# Shaping a nanobody against a Plectosphaerella Mss4-like protein

The surface this nanobody covers on the Mss4-like protein from Plectosphaerella is made of strands, neighbouring loops and a short helical segment. It mixes aromatic and aliphatic side chains with polar groups.

Target sequence: MAALIARCYCGDTTVTLPNTPKTASRCNCSFCARAGAVWAYFPAGTLRIEAKSGRNAASTDGTRSHYFCGRCGMHTHGDIPNYGNSTEEQGGRVEKVNLNMVDHLDWTTVTVEDVDGKNLW

Starting nanobody: QVQLQESGGGLVQPGGSLTLSCAASGYTDSLLAMGWFRQAPGKENEGVAAIRTVRGTTTYADSVKGRFTISRDNAKDTVYLRMNSLKPEDTAIYYCASLHIDLEESFLTNYWGQGTQVTVSS

Predicted structure:
């Protein structure tokens, strides 16, 4: 399958996905609502990221990263901790990409899961 | 397949205490957080407290801060909500919730318990 490219408005940040994901998530928390993001999640090392002027809007406890373009302000990608089915399994990161950054994405091929956590998640 | 079993609700007088518990089972994906939400008659559902699996970071609604404590027993995948100094406005159905990530399908999702009633009245 052809690779998919997400890019910020000015083009300084690109994120290459190996394929179009079948599902994605939209969280209703204050950050995600303001970022206008629909996230797809991948194991660390899956996404190819080129970010000339990226900045990190890290979560309050520093464990989650929300990267945005320092030139145009678009939230493009991020990462979060990955624990298996236990809290202390192998430390690692899960990468995420904002699918709204993909030009001309065929949204009929993507099921969007709404995550209702208000501001607790 | 994910199951959330809540317990501990009931009737209590103002100023009293109550502890809710919720056990999670039946999941194979990654558990990121557990928490409690509540819905009072005629009001919208609101978040009460949450605890993340990473570092055990807790979050509380302003209305319960200082009175409620969330904790997690990692060995049993169980969270507890200790509620002290209860007020009539704490009367609600309390729902346990869990947040999971499925890397095979590239998404997050919530699961919800069936709810347990807490009533605070004289």

All structures and binding effects here come from computer modelling, not from measurement. Each step makes replacements in the parent sequence, meaning the best nanobody so far, and is compared with it. Numbering is sequential along each chain and follows no antibody scheme.

## 1. What do Leu99Met and Leu103Tyr do in CDR3?

Prediction: The pair scores below the parent sequence and is dropped. Methionine is more flexible than leucine and tyrosine is bulkier, but neither design can be placed reliably on the target, so contacts offer no explanation.

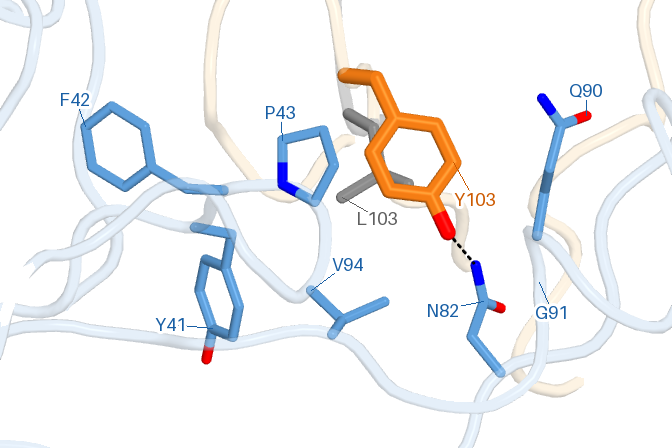
Leu103Tyr near target Tyr41, Phe42 and Pro43, with the old side chain gray, the new one orange and target residues blue. In every panel, a dashed line is a polar contact in that particular model; the text goes by what most predictions agree on, which may be fewer bonds.

## 2. How do Ser30Thr, Arg52Lys and Ser106Asp fare?

Prediction: Predicted affinity falls, and the parent sequence stays. Two conservative replacements in CDR1 and CDR2 accompany a new negative charge in CDR3. With the binding geometry still uncertain, the cause is unknown.

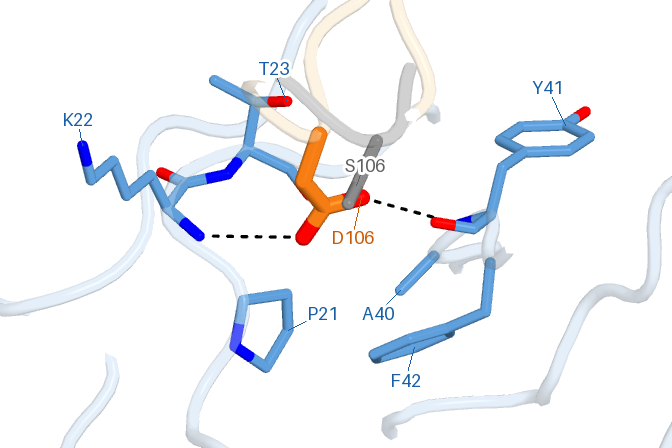
Ser106Asp beside target Pro21, Tyr41 and Phe42.

## 3. What follows from Asn110Gln in CDR3?

Prediction: This design is expected to be a far stronger binder and becomes the parent sequence. The nanobody now takes a definite position, with Gln110 lying against target Val115 and hydrogen bonding to target Trp121 and the backbone of target Asp114. One extra methylene may let the amide reach these partners.

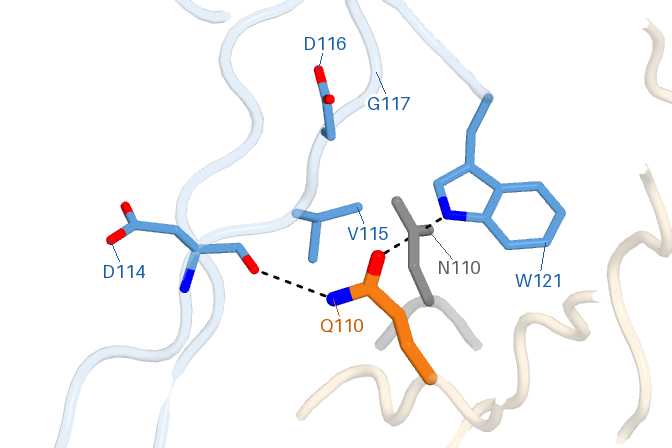
Asn110Gln with target Asp114, Val115 and Trp121.

## 4. What does Ala50Leu do in CDR2?

Prediction: It is predicted to be very harmful and is left out. Alanine only grazes target Leu120 and Trp121, whereas leucine presses on the tryptophan. Binder Gln110 gains a hydrogen bond to the target Asp116 backbone, but binder Arg52 loses its bond to the target Trp121 backbone. Binder Ile101 and Leu108 also leave target Ile80 and Val115, respectively, suggesting that in this parent sequence the added bulk unsettles other contacts.

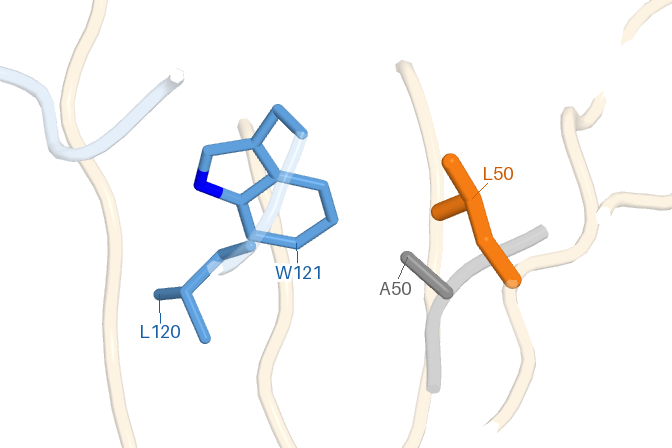
Ala50Leu next to target Leu120 and Trp121.

## 5. How does Leu32Ile in CDR1 compare?

Prediction: It is predicted to be harmless but no help, and is not kept. Moving the side chain's branch removes its packing on target Ile80, and binder Val54 loses target Thr63. Neither contact appears essential here.

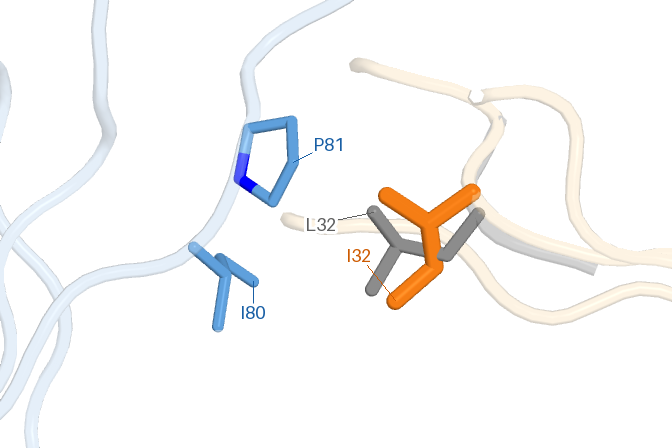
Leu32Ile near target Ile80 and Pro81.

## 6. What comes of Asp29Glu in CDR1?

Prediction: Predicted affinity is about unchanged, so the parent sequence stands. Both acids merely brush target Asn85, and a longer side chain with the same charge probably matters little at this edge.

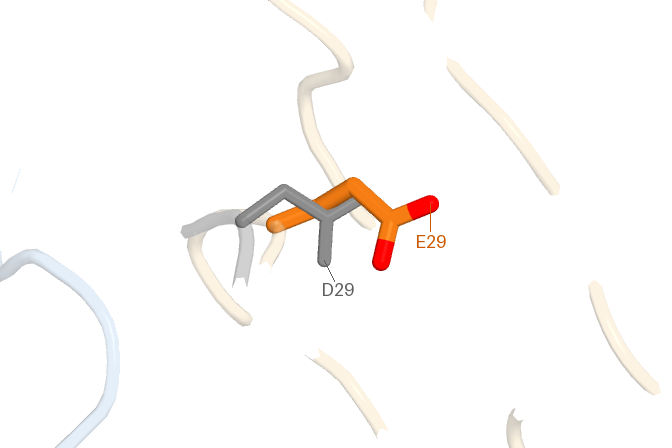
Asp29Glu, with no target residue close enough to draw.

## 7. What happens with Val54Ile and Ser106Gly?

Prediction: The pair scores far below the parent sequence and is discarded. Beforehand, Val54 in CDR2 rests on target Thr63, Pro81 and Tyr83, while Ser106 in CDR3 hydrogen bonds to the target Tyr41 backbone through both its main chain and its side chain. The variant has no dependable placement. Glycine removes the hydroxyl and may loosen the loop, though isoleucine could also contribute.

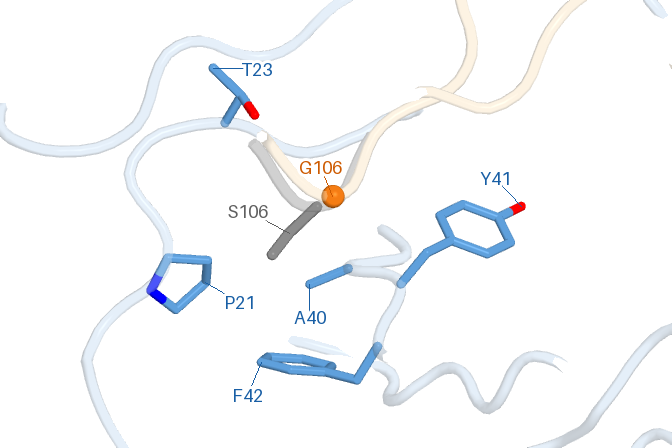
Ser106Gly beside target Ala40, Tyr41 and Phe42.

## 8. How do Leu32Ile, Val54Leu and Ser106Asn fare?

Prediction: Together they are predicted to boost binding, and all three are carried forward. Asn106 preserves the hydrogen bonds to target Tyr41 and adds packing against target Pro21 and Phe42. Leu54 keeps target Pro81 and Tyr83 while trading Thr63 for Thr87 and Glu88, and Ile32 shifts from target Ile80 to Tyr83.

The wider packing may outweigh losses elsewhere, including the hydrogen bond from binder Ser30 to target Asn82. No single replacement can take the credit, although Leu32Ile alone makes little difference in step 5.

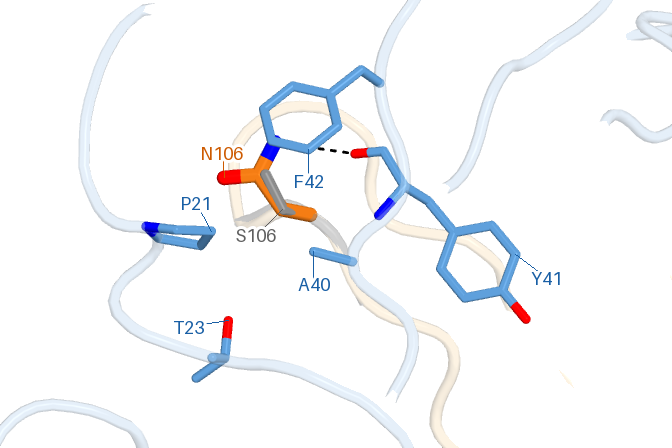
Ser106Asn with target Pro21, Tyr41 and Phe42.

## 9. What is the effect of Leu31Phe, Arg55Tyr and Thr109Leu?

Prediction: Predicted affinity falls sharply, and none is retained. These positions, one in each CDR, hardly meet the target, and the new side chains add no packing. Binder Phe37 gains contacts around target Trp121, but binder Leu54 loses target Glu88, and binder Glu105 loses its backbone hydrogen bond to target Thr23. The harm may therefore be indirect.

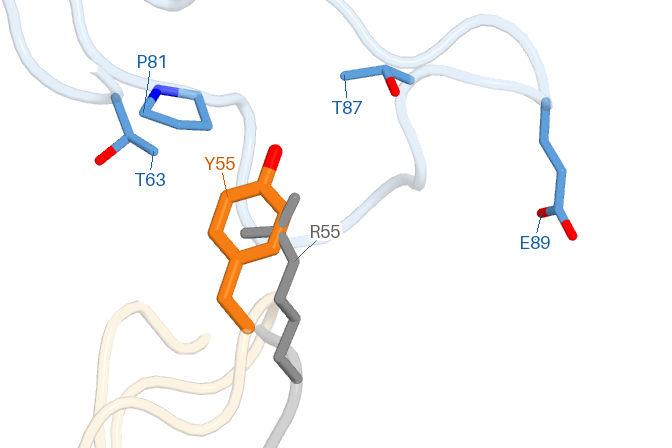
Arg55Tyr near target Thr63, Pro81 and Thr87.

## 10. What do Arg55Lys and Leu103Glu do?

Prediction: The variant is expected to be a much weaker binder and is set aside. Leu103 in CDR3 sits among target Tyr41, Phe42, Pro43 and Val94, while Arg55 in CDR2 only skims target Thr63. No reliable complex emerges after the change. The cost of putting a carboxylate into that hydrophobic patch is a likely reason, though it is not tested alone.

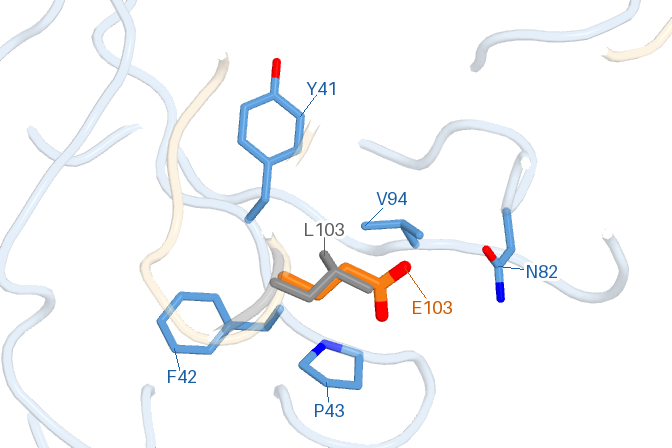
Leu103Glu with target Tyr41, Phe42, Pro43 and Val94.

## 11. What follows from Thr53Ala, Phe107His and Leu108Arg?

Prediction: They are predicted to diminish binding greatly and are dropped. In the parent sequence, Phe107 covers target Thr23, Ala24 and Glu113, and Leu108 lies on target Tyr41 while its backbone bonds to target Ser25. Thr53 is peripheral. The variant's position is uncertain, plausibly because a smaller polar ring and a new charge spoil this stretch of CDR3 packing.

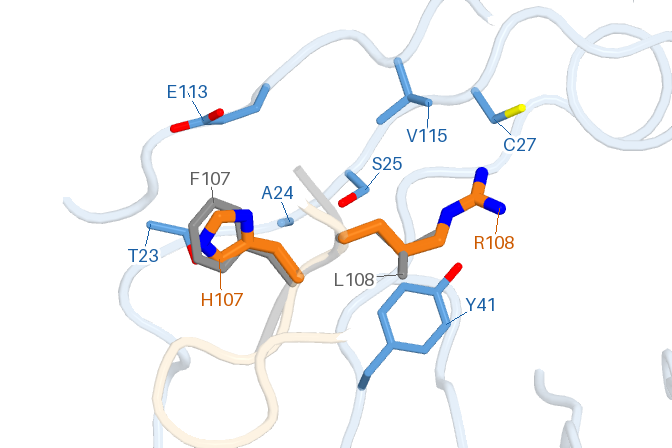
Phe107His and Leu108Arg near target Thr23, Ser25, Tyr41 and Glu113.

## 12. How do Thr53Pro and Phe107Tyr compare?

Prediction: This design scores far below the parent sequence, which stays. Tyr107 keeps phenylalanine's partners, and Pro53 gains packing on target Tyr83. However, binder Ile32 loses that same tyrosine, binder Glu105 loses its bond to target Thr23, and binder Gln110 comes off target Val115. Proline's rigidity or tyrosine's hydroxyl may shift the loops.

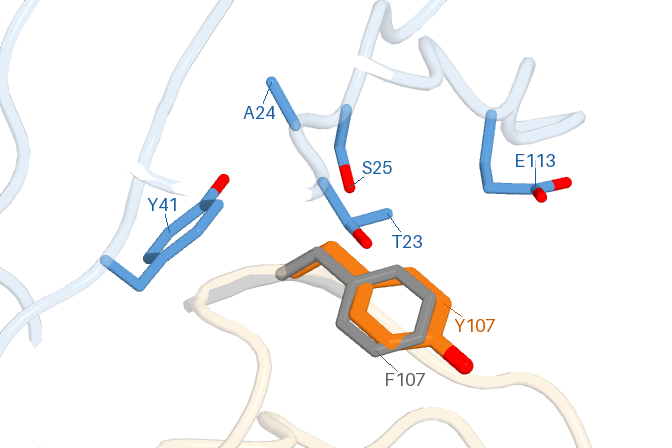
Phe107Tyr beside target Thr23, Ala24 and Glu113.

## 13. What does Ile32Tyr do in CDR1?

Prediction: It is predicted to be harmful, so isoleucine remains. Either side chain lies against target Tyr83, but with tyrosine, binder Leu54 loses target Glu88 and binder Ile101 loses target Tyr41. The larger ring seems to disturb the fit without finding a new partner.

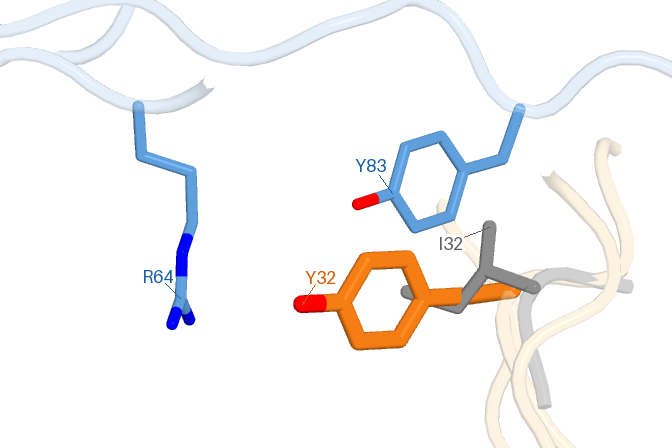
Ile32Tyr near target Arg64 and Tyr83.

## 14. What comes of Thr53Ile, Leu54Tyr and Leu99Ile?

Prediction: Expected binding is weaker, and the parent sequence is unchanged. In CDR2, Ile53 gains target Tyr83, while Tyr54 exchanges target Thr87 and Glu88 for Thr63. In CDR3, Ile99 still meets target Trp121. Elsewhere, binder Phe37 gains contacts and binder Gln110 loses target Val115. These mixed changes reveal no clear cause.

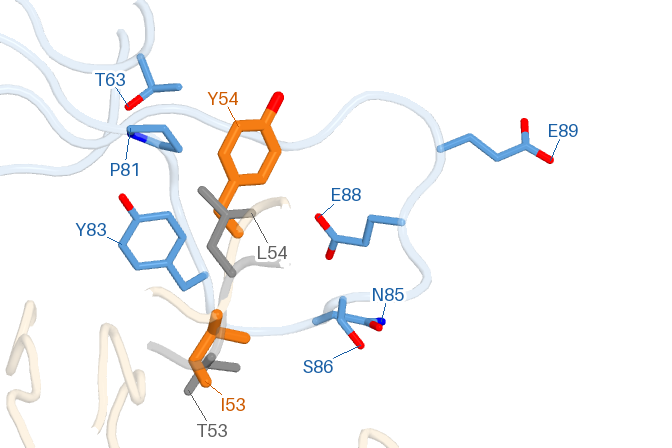
Leu54Tyr and Thr53Ile with target Thr63, Pro81 and Tyr83.

## 15. What happens with Leu54Thr, Ser98Tyr and Leu103Tyr?

Prediction: Predicted affinity falls steeply, and all three are discarded. One replaced leucine lies on the target's Pro81 and Tyr83 region and the other on its Phe42 patch, whereas Ser98 scarcely reaches target Trp121. The variant cannot be positioned with confidence. Threonine may supply too little nonpolar surface, or the two tyrosines may crowd CDR3.

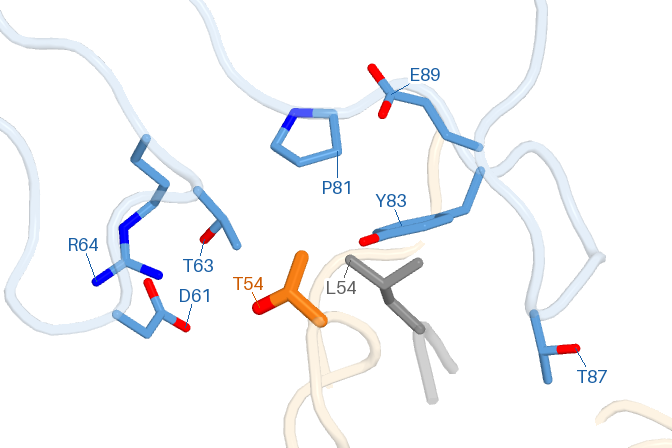
Leu54Thr near target Pro81, Tyr83 and Thr87.

## 16. What is the effect of Ala50Leu and Glu105Arg?

Prediction: The pair is predicted to be helpful, and both enter the parent sequence. Leu50 in CDR2 packs against target Leu120 and Trp121, which alanine only grazes. Arg105 in CDR3 reverses the charge but keeps the backbone bond to target Thr23, with no salt bridge appearing. Binder Ile32 gains target Trp121 as binder Ala33 and Ala97 lose it, and binder Phe37 reaches target Asn119.

Ala50Leu alone scores far below its parent sequence in step 4, so its effect apparently depends on context. Arg105 or the replacements from step 8 may account for the difference.

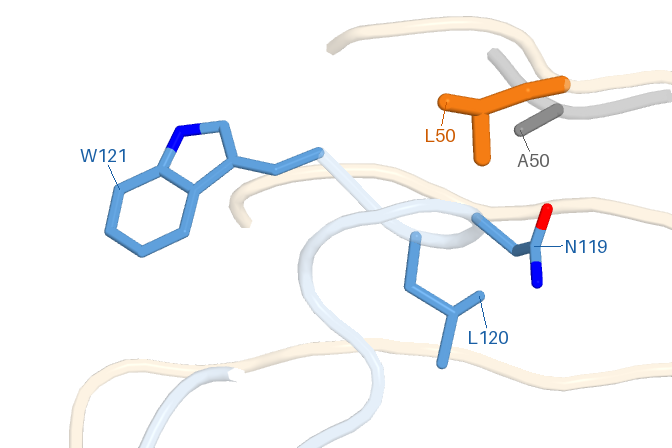
Ala50Leu with target Asn119, Leu120 and Trp121.

## 17. How do Leu31Ile and Arg105Tyr fare?

Prediction: They are predicted to diminish binding severely and are not kept. Both original residues make hydrogen bonds through their backbones, Leu31 in CDR1 to target Gly84 and Arg105 in CDR3 to target Thr23. The variant has no trustworthy placement. The new side chains may alter the loop shapes these bonds need, but the contacts cannot say which matters.

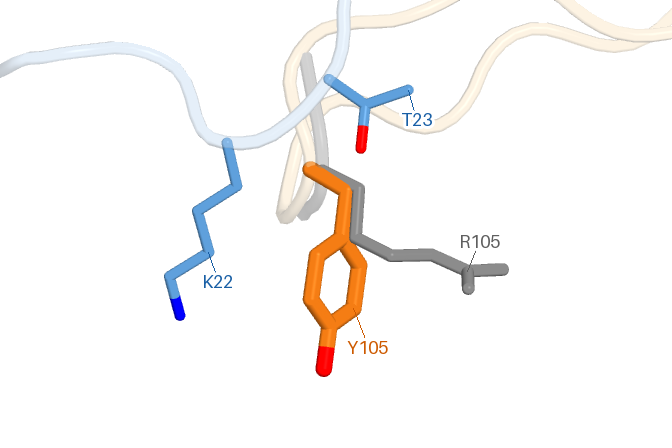
Arg105Tyr beside target Lys22 and Thr23.

## Which design comes out best?

The design from step 16 scores far above the start, with a modelled interface of moderate confidence. It carries Leu32Ile, Ala50Leu, Val54Leu, Glu105Arg, Ser106Asn and Asn110Gln.

Final nanobody: QVQLQESGGGLVQPGGSLTLSCAASGYTDSLIAMGWFRQAPGKENEGVALIRTLRGTTTYADSVKGRFTISRDNAKDTVYLRMNSLKPEDTAIYYCASLHIDLERNFLTQYWGQGTQVTVSS

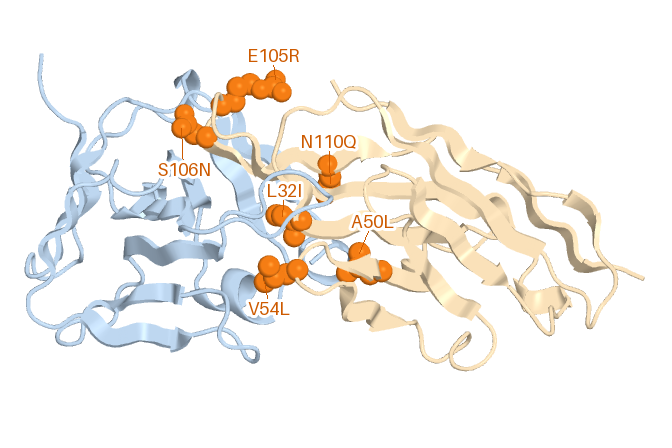
The whole final complex, with the target pale blue, the binder pale orange and side chains that differ from the start as orange spheres.

## What does this target want from a binder?

The predictions favor a CDR3 that combines hydrogen bonds to the target's backbone with hydrophobic packing. The clearest evidence is for glutamine at binder position 110, which reaches target Asp114 and Asp116. A small polar residue such as asparagine at 106 bonds to target Tyr41. Around it, binder Leu103, Phe107 and Leu108 supply nonpolar surface to the target's strands.

The modelled interface also favors aliphatic side chains at two other patches: binder Leu50 and Leu99 on target Leu120 and Trp121, and binder Ile32 and Leu54 around target Pro81 and Tyr83. Leu50 is supported only alongside Arg105 and the replacements from step 8.

The predictions disfavor tyrosine at binder position 32. Less certainly, since these come with other replacements, they argue against charge at 103 or 108, tyrosine at 103, glycine at 106, more polar rings at 107 and extra hydrophobic bulk at the rim of the interface.